The target is a DNA-binding transcriptional regulator of the MarR family, from Actinomycetes: MRQDPDVDEVAEALLSGVGVLVRRVRQLPVQDRLTMPERSVLSRLDRDGPASSAELARAAQITAQSMGATVAGLVGQGLVERRRDPGDGRRVIVSVTTAGLALLDAKRHTRGQQLAHVLTEQFTEREIRQLAAAAPLLERLGRSIPTTP

The starting design is a 94-residue minibinder: SGVNFSAYESLLLMILAGILAEFLERLGIGPEDARKLREIFNSEYFDANEARAVAVEAFHELSPQDQAMFDDFLYSEIDDPDDLDFLRNILKSR

Folding the sequences together gives this model.
Amino acid sequence: MRQDPDVDEVAEALLSGVGVLVRRVRQLPVQDRLTMPERSVLSRLDRDGPASSAELARAAQITAQSMGATVAGLVGQGLVERRRDPGDGRRVIVSVTTAGLALLDAKRHTRGQQLAHVLTEQFTEREIRQLAAAAPLLERLGRSIPTTP
Amino acid sequence: SGVNFSAYESLLLMILAGILAEFLERLGIGPEDARKLREIFNSEYFDANEARAVAVEAFHELSPQDQAMFDDFLYSEIDDPDDLDFLRNILKSR
């Protein structure tokens, strides 16, 4: 006969286990060779779409010369491209490439792959099924917690 | 003395502490704040009000340029838009 779980004990175990999991997942080694200014530009282009260097510089509150250097570095890495504005040939529009989008996603995919490797190497099939069944319950539990006191 | 954060909100504040610590470390600025945030992020006995206070103070000490850069970094680290909005609101609070 299975024992009915003590809800308070389950809550305490979940807070501890989820906290450990989140810390360890965020500590997983993910190589990122971008400078923070370069990552910021990619992130902004992903969020807001293509923009001129002048628009990027204003948003970042830095000089056009500094932004030009950051964009040039990203172009050299194949992560963004520059195209002339059809309406103004002196205006250059910066957009993210497929490689740039892939790099922004790589951190999430790498974390998922490393976690999957741990599951494969250190967990039984039964334990993996238990985790798979628990995952949507954890999501529902999290969404059910009030955000205001 | 502090706000009573839900368990989920406390988890988000722990995540914020880690994200901000990484940002500061990679820029090579605010080494004392980065150390405090790392200690909070790694603590077994997490204090959500301390995490909020240290994160808000560290964020407001950043230049406007670094604040804008951190917002872009935070966007890249947080998938859920409601979670992102919660954290942005925390950082704007005084």
């Amino acid at each position: 006969m299975r024992q009915d779980p003590d809800v308070d004990e389950v809550a305490e175990a979940l807070l501890s286990g989820v906290g450990v999991l989140v810390r360890r997942v965020r500590q997983l080694p993910v190589q990122d060779r971008l400078t923070m200014p370069e990552r910021s530009v990619l992130s902004r282009l992903d969020r807001d779409g293509p923009a001129s260097s002048a628009e990027l510089a204003r948003a970042a509150q830095i000089t056009a010369q500094s932004m030009g250097a950051t964009v040039a570095g990203l172009v050299g890495q194949g992560l963004v491209e520059r195209r002339r504005d059809p309406g103004d040939g002196r205006r250059v529009i910066v957009s993210v490439t497929t490689a740039g989008l892939a790099l922004l996603d790589a951190k999430r995919h790498t974390r998922g792959q490393q976690l999957a490797h741990v599951l494969t190497e250190q967990f039984t099939e039964r334990e993996i099924r238990q985790l798979a069944a628990a995952a949507p319950l954890l999501e529902r539990l999290g969404r059910s917690i009030p955000t205001t006191p | 003395s502090g706000v009573n954060f839900s368990a989920y909100e406390s988890l988000l504040l722990m995540i914020l502490a880690g994200i901000l610590a990484e940002f500061l470390e990679r820029l090579g600025i605010g080494p004392e704040d980065a150390r405090k945030l790392r200690e909070i992020f790694n603590s077994e006995y997490f204090d959500a009000n301390e995490a909020r206070a240290v994160a808000v103070e560290a964020f407001h000490e950043l230049s406007p340029q670094d604040q804008a850069m951190f917002d872009d970094f935070l966007y890249s680290e947080i998938d859920d838009p409601d979670d992102l909005d919660f954290l942005r609101n925390i950082l704007k609070s005084r």

The site is mostly helical and rich in positive charge. The target's Val22 and Met36 offer nonpolar surfaces among its Arg23, Arg26, Arg39, Arg44, Arg47, Lys107 and Arg108, and the binder meets them mainly with helices 1 and 4. All structures here are predicted, and every binding outcome is inferred from them rather than measured.

Could I15W give the binder a tighter hold on the target?

No, the predicted hold is looser than that of the starting design, which remains the running best. Ile15 in binder helix 1 rests against the target's Val22 and Arg26. Tryptophan reaches the same two residues, so its bulky ring finds no new partner and may fit the space less well.

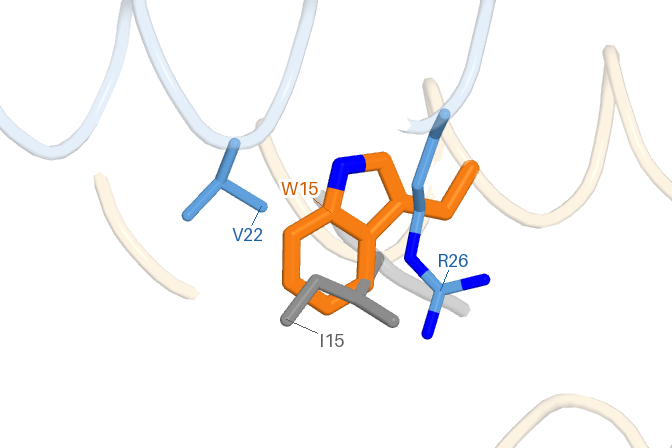
I15W is shown with the old side chain in gray, the new one in orange, and the target's Val22 and Arg26 in blue. In every panel, a dashed line is a polar contact in that particular model; only those that persist from model to model count as bonds in the text.

Does binding get worse or better with the D72T variant?

Far worse, the prediction says. Asp72 in binder helix 4 forms salt bridges with the target's Arg44 and Arg47, a hydrogen bond to its Ser40 and a backbone hydrogen bond to its Ser43. With threonine, the binder cannot be placed reliably on the target. A neutral side chain cannot balance two arginines, which may be the cause.

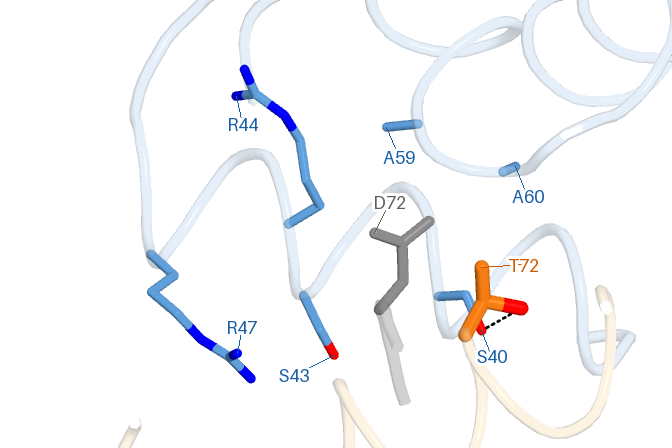
D72T is shown with the target's Ser40, Ser43, Arg44 and Arg47.

If E77Y were the only difference from the running best, would binding remain the same?

No, it is expected to decrease sharply. Glu77 in binder helix 4 pairs its charge with the target's Arg26 and Lys107, and its backbone hydrogen-bonds to that arginine. The tyrosine variant yields no trustworthy complex, plausibly because a large, uncharged ring can replace neither salt bridge.

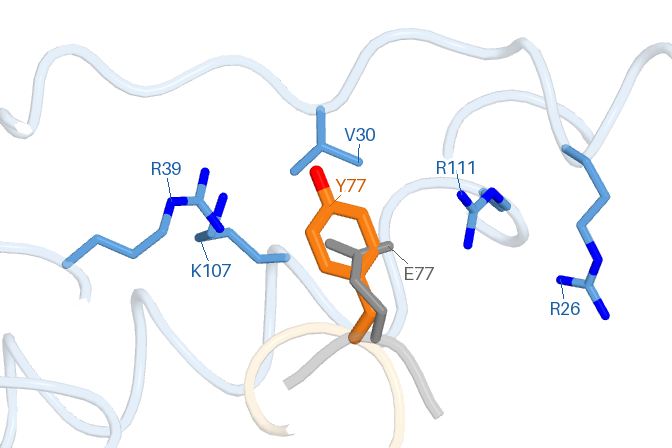
E77Y appears among the target's Arg26, Arg39, Lys107 and Arg111.

Does E61K make this a better binder?

No, it is predicted to be much the same. The mutation reverses a charge in binder helix 3, but neither glutamate nor lysine keeps in contact with the target. It is not carried forward.

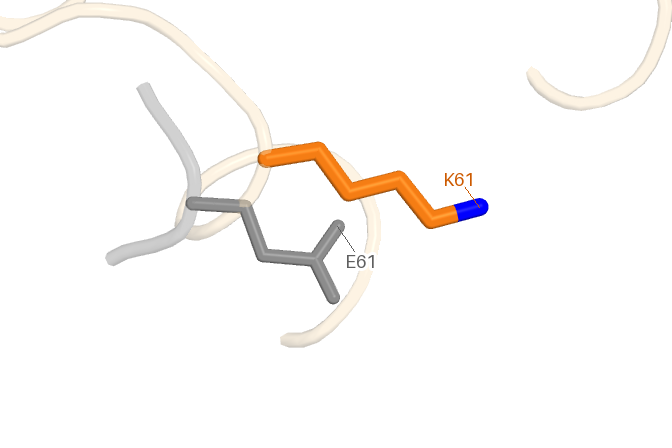
E61K is shown with no target residue close enough to draw.

Could R26Q tighten the binder's hold?

No, the modelled hold stays similar. The binder's Arg26, in helix 1, lies against the target's Asp32 and Met36, forms a salt bridge with that aspartate and hydrogen-bonds to the backbone of target Leu34. Glutamine keeps only the Met36 contact, while binder Tyr75 gains a hydrogen bond to target Asp46. That gain, and the removal of a positive charge near the target's Arg39 and Lys107, may offset the losses. The running best keeps arginine.

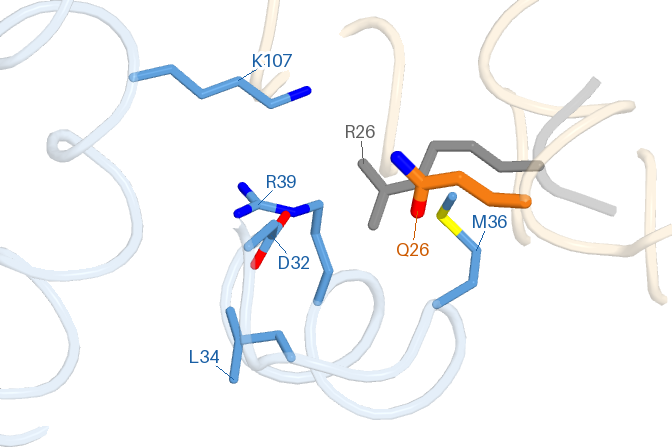
R26Q is shown with the target's Asp32, Leu34, Met36, Arg39 and Lys107.

Is binding worse or better with N89R?

Most likely neither, going by the prediction. Position 89 in binder helix 5 has no lasting target contact as asparagine or as the longer arginine, and the mutation is set aside.

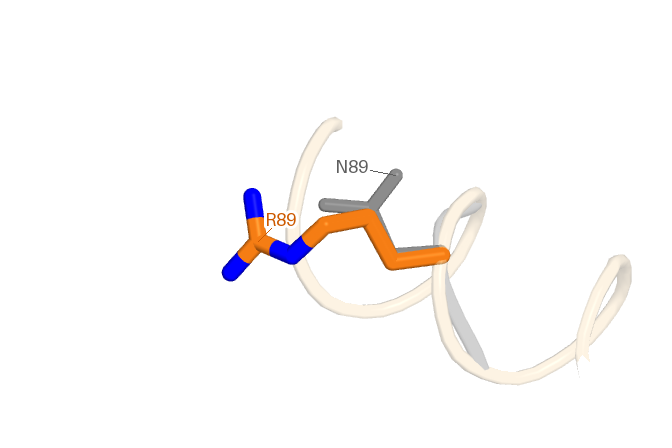
N89R is shown with the old binder laid onto the new pose and no target residue near enough to draw.

With D79N as the only change, would binding stay the same?

Yes, computed binding stays about level. Asp79, in a binder loop, forms a salt bridge with target Arg108. Asparagine hydrogen-bonds to the same arginine, and binder Ser43 gains a backbone hydrogen bond to target Arg23, which together may make up for the lost charge. Aspartate stays in the running best.

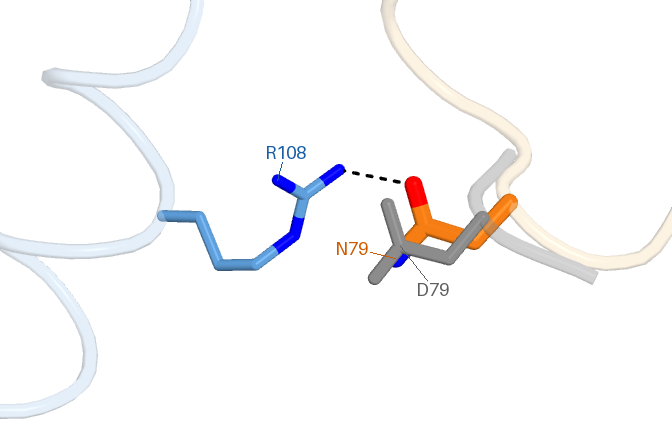
D79N appears beside the target's Arg108.

Does Y75R improve the binder?

No, it makes a worse one in the prediction. Tyr75 in binder helix 4 leans on target Arg47. Arginine still touches that residue but brings a like charge close to it, and binder Asp71 loses its salt bridge to the same Arg47. Repulsion is the likely cost.

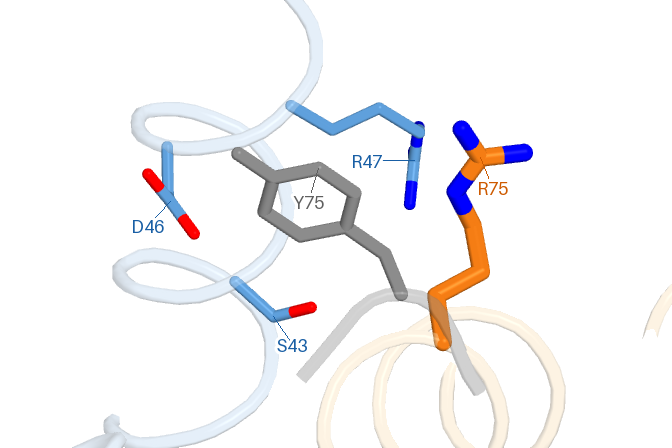
Y75R is shown with the target's Ser43, Asp46 and Arg47.

Could D72E give a firmer hold on the target?

No, the predicted hold is far looser, and no dependable bound arrangement emerges. Glutamate keeps the charge that binder Asp72 offers the target's Arg44 and Arg47, but is one carbon longer. Since threonine also fares badly, those salt bridges and the hydrogen bond to target Ser40 seem to need both aspartate's charge and its short reach.

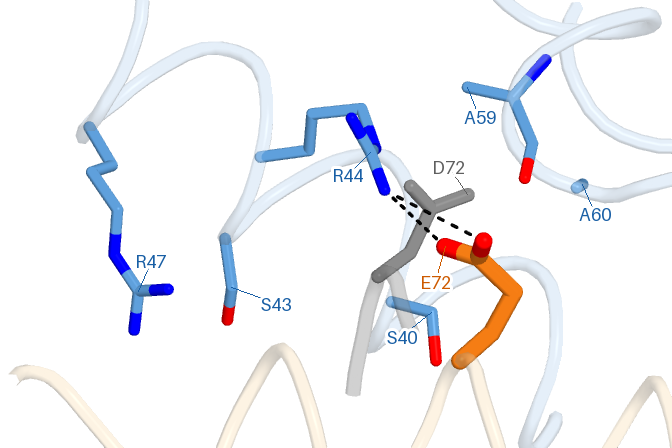
D72E appears among the target's Ser40, Ser43, Arg44 and Arg47.

Does binding get worse or better with A68G?

Neither is expected. Ala68 in binder helix 4 only grazes the target's Arg44 and Ala59, and glycine grazes just the arginine, so there is little contact to lose. Hydrogen bonds appear from the backbone of binder Ser43 to target Arg23 and from binder Tyr75 to target Asp46, without a clear net benefit. The starting design is still the running best.

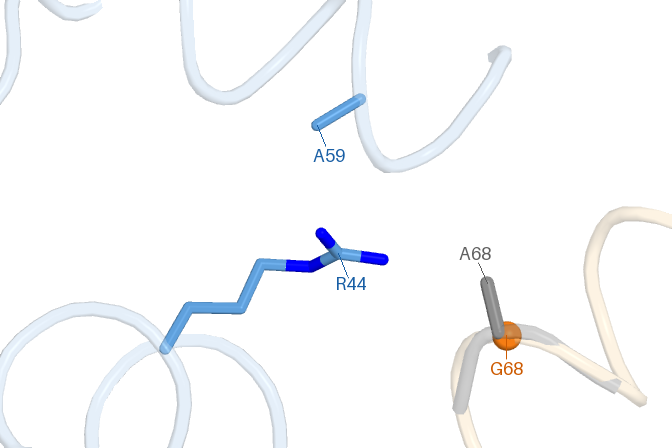
A68G is shown near the target's Arg44 and Ala59.

If L84F were the only difference, would binding remain the same?

No, it is predicted to increase, and this variant becomes the running best. Leu84 in binder helix 5 has no consistent contact with the target, while phenylalanine just brushes target Arg47. So light a touch does not by itself explain the gain.

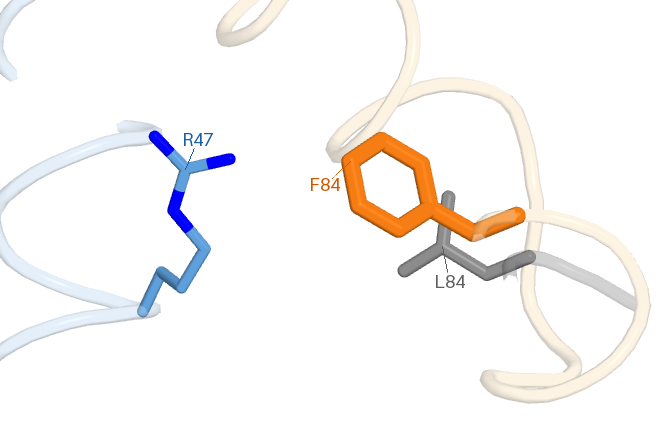
L84F appears with the target's Arg47.

Does adding R26M make a better binder?

No, the modelled binder is worse than with L84F alone. Methionine still lies against the target's Asp32 and Met36, but lacks arginine's salt bridge and its hydrogen bond to the target's Leu34 backbone. Elsewhere, binder Met14 loses contact with target Arg23, and binder Asp80 gains a salt bridge with target Arg143. Glutamine gives up the same polar bonds at no evident cost in the starting design, so this charged neighborhood may simply prefer a polar side chain.

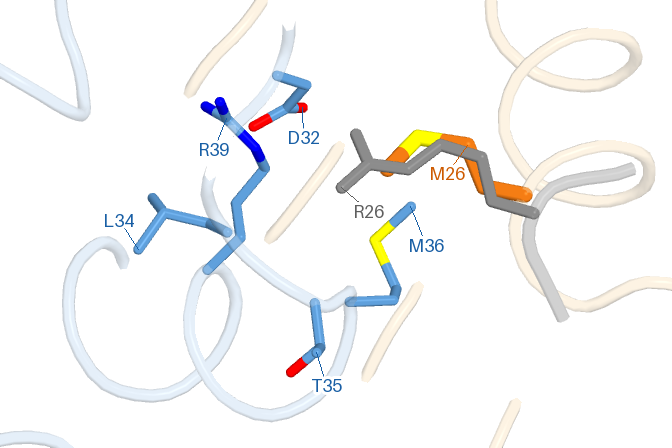
R26M is shown with the target's Asp32, Leu34, Thr35, Met36 and Arg39.

Could R26P give the binder a tighter hold?

No, a looser hold is predicted. Of arginine's contacts, proline retains only a faint one with target Met36. Binder Glu22 gains a salt bridge with the target's Arg26, but binder Leu11 parts from target Val22. Like methionine, proline offers no polar side chain, and it may also distort helix 1.

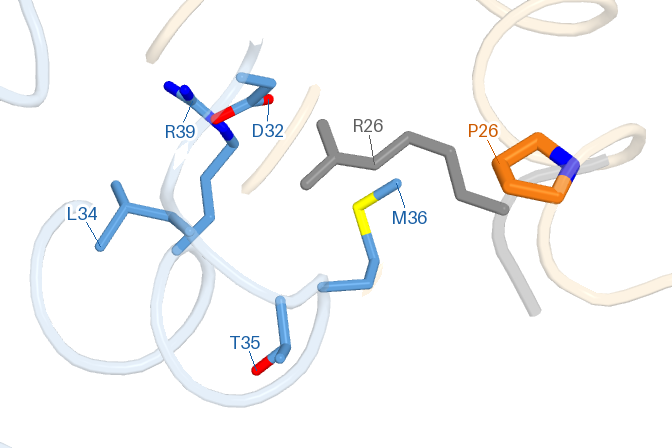
R26P appears near the target's Asp32, Leu34, Thr35, Met36 and Arg39.

Is binding worse or better with the G18D variant?

Better, according to the prediction. Gly18 in binder helix 1 makes no stable target contact, whereas aspartate settles against the target's Arg26 and forms a salt bridge with it. Binder Phe41 loses its contact with that arginine, but the new charge pair appears to outweigh this. G18D joins L84F in the running best.

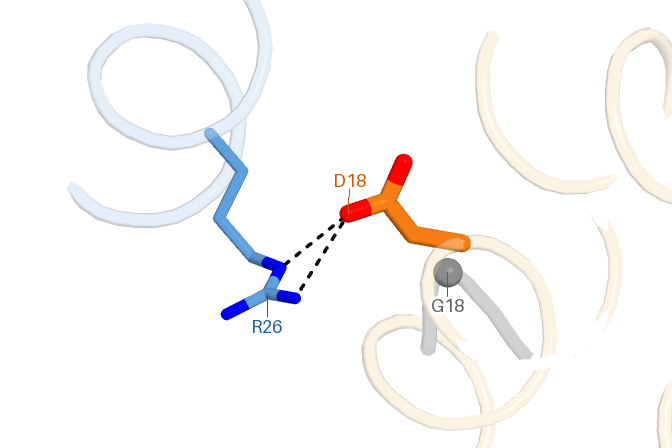
G18D is shown beside the target's Arg26.

If A48P were the only difference from the running best, would binding remain the same?

Yes, it is expected to stay about the same. Neither alanine nor proline at this position in binder helix 3 engages the target steadily. Binder Phe41 loses contact with target Gln27 at no apparent cost, and the mutation is not kept.

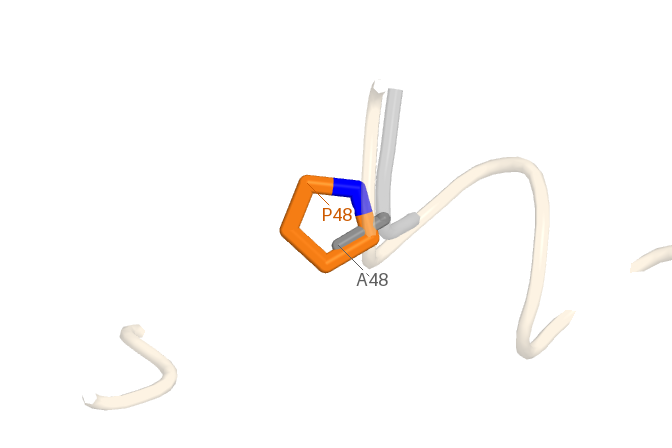
A48P is shown with no target residue within drawing distance.

Does D79K make this a better binder?

No, predicted binding is hardly different. Lysine in this binder loop turns the salt bridge with target Arg108 into a meeting of like charges, but forms a new one with target Asp46. The new pairing may compensate, and the running best is unchanged.

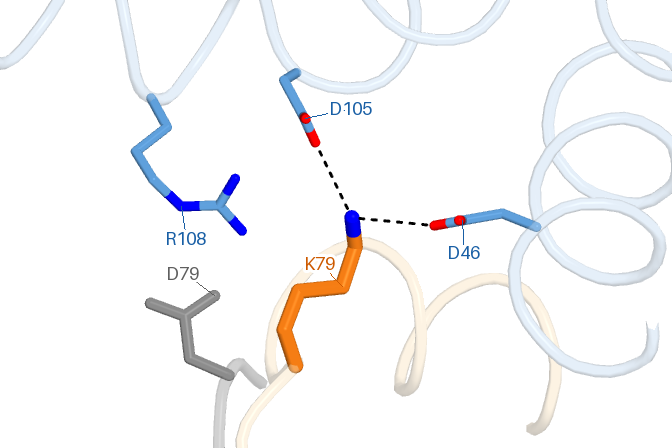
D79K appears with the target's Asp46, Asp105 and Arg108.

Which design comes out best overall?

It carries G18D and L84F, has a confidently modelled interface and is predicted to bind better than the start: SGVNFSAYESLLLMILADILAEFLERLGIGPEDARKLREIFNSEYFDANEARAVAVEAFHELSPQDQAMFDDFLYSEIDDPDDFDFLRNILKSR

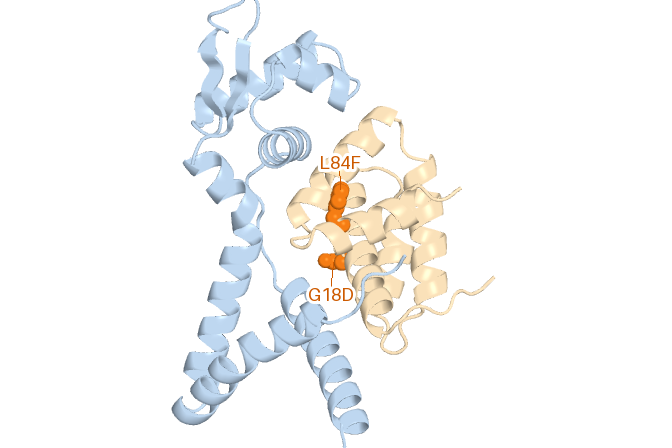
The whole final complex is shown with the target in pale blue, the binder in pale orange, and the G18D and L84F side chains as orange spheres.

What does this target want from a binder?

The predictions favor acidic side chains placed precisely against the target's basic ones. Binder Asp72, facing target Arg44 and Arg47, and binder Glu77, facing target Arg26 and Lys107, are the most sensitive positions tried, and binder Asp18 adds a useful partner for the target's Arg26. Nonpolar contacts accompany these, though most are untested: binder Leu11 and Ile15 cover target Val22, while binder Phe23, Leu27, Met69 and Phe73 gather around target Met36.

On the binder, the predictions also favor phenylalanine at 84, for unclear reasons, and a polar residue such as arginine or glutamine at 26. Positions 48, 61, 68, 79 and 89 tolerate the mutations tried. The changes they advise against are tryptophan's bulk at 15, methionine or proline at 26, a positive charge at 75, tyrosine in place of the acid at 77, and replacing Asp72, even with glutamate.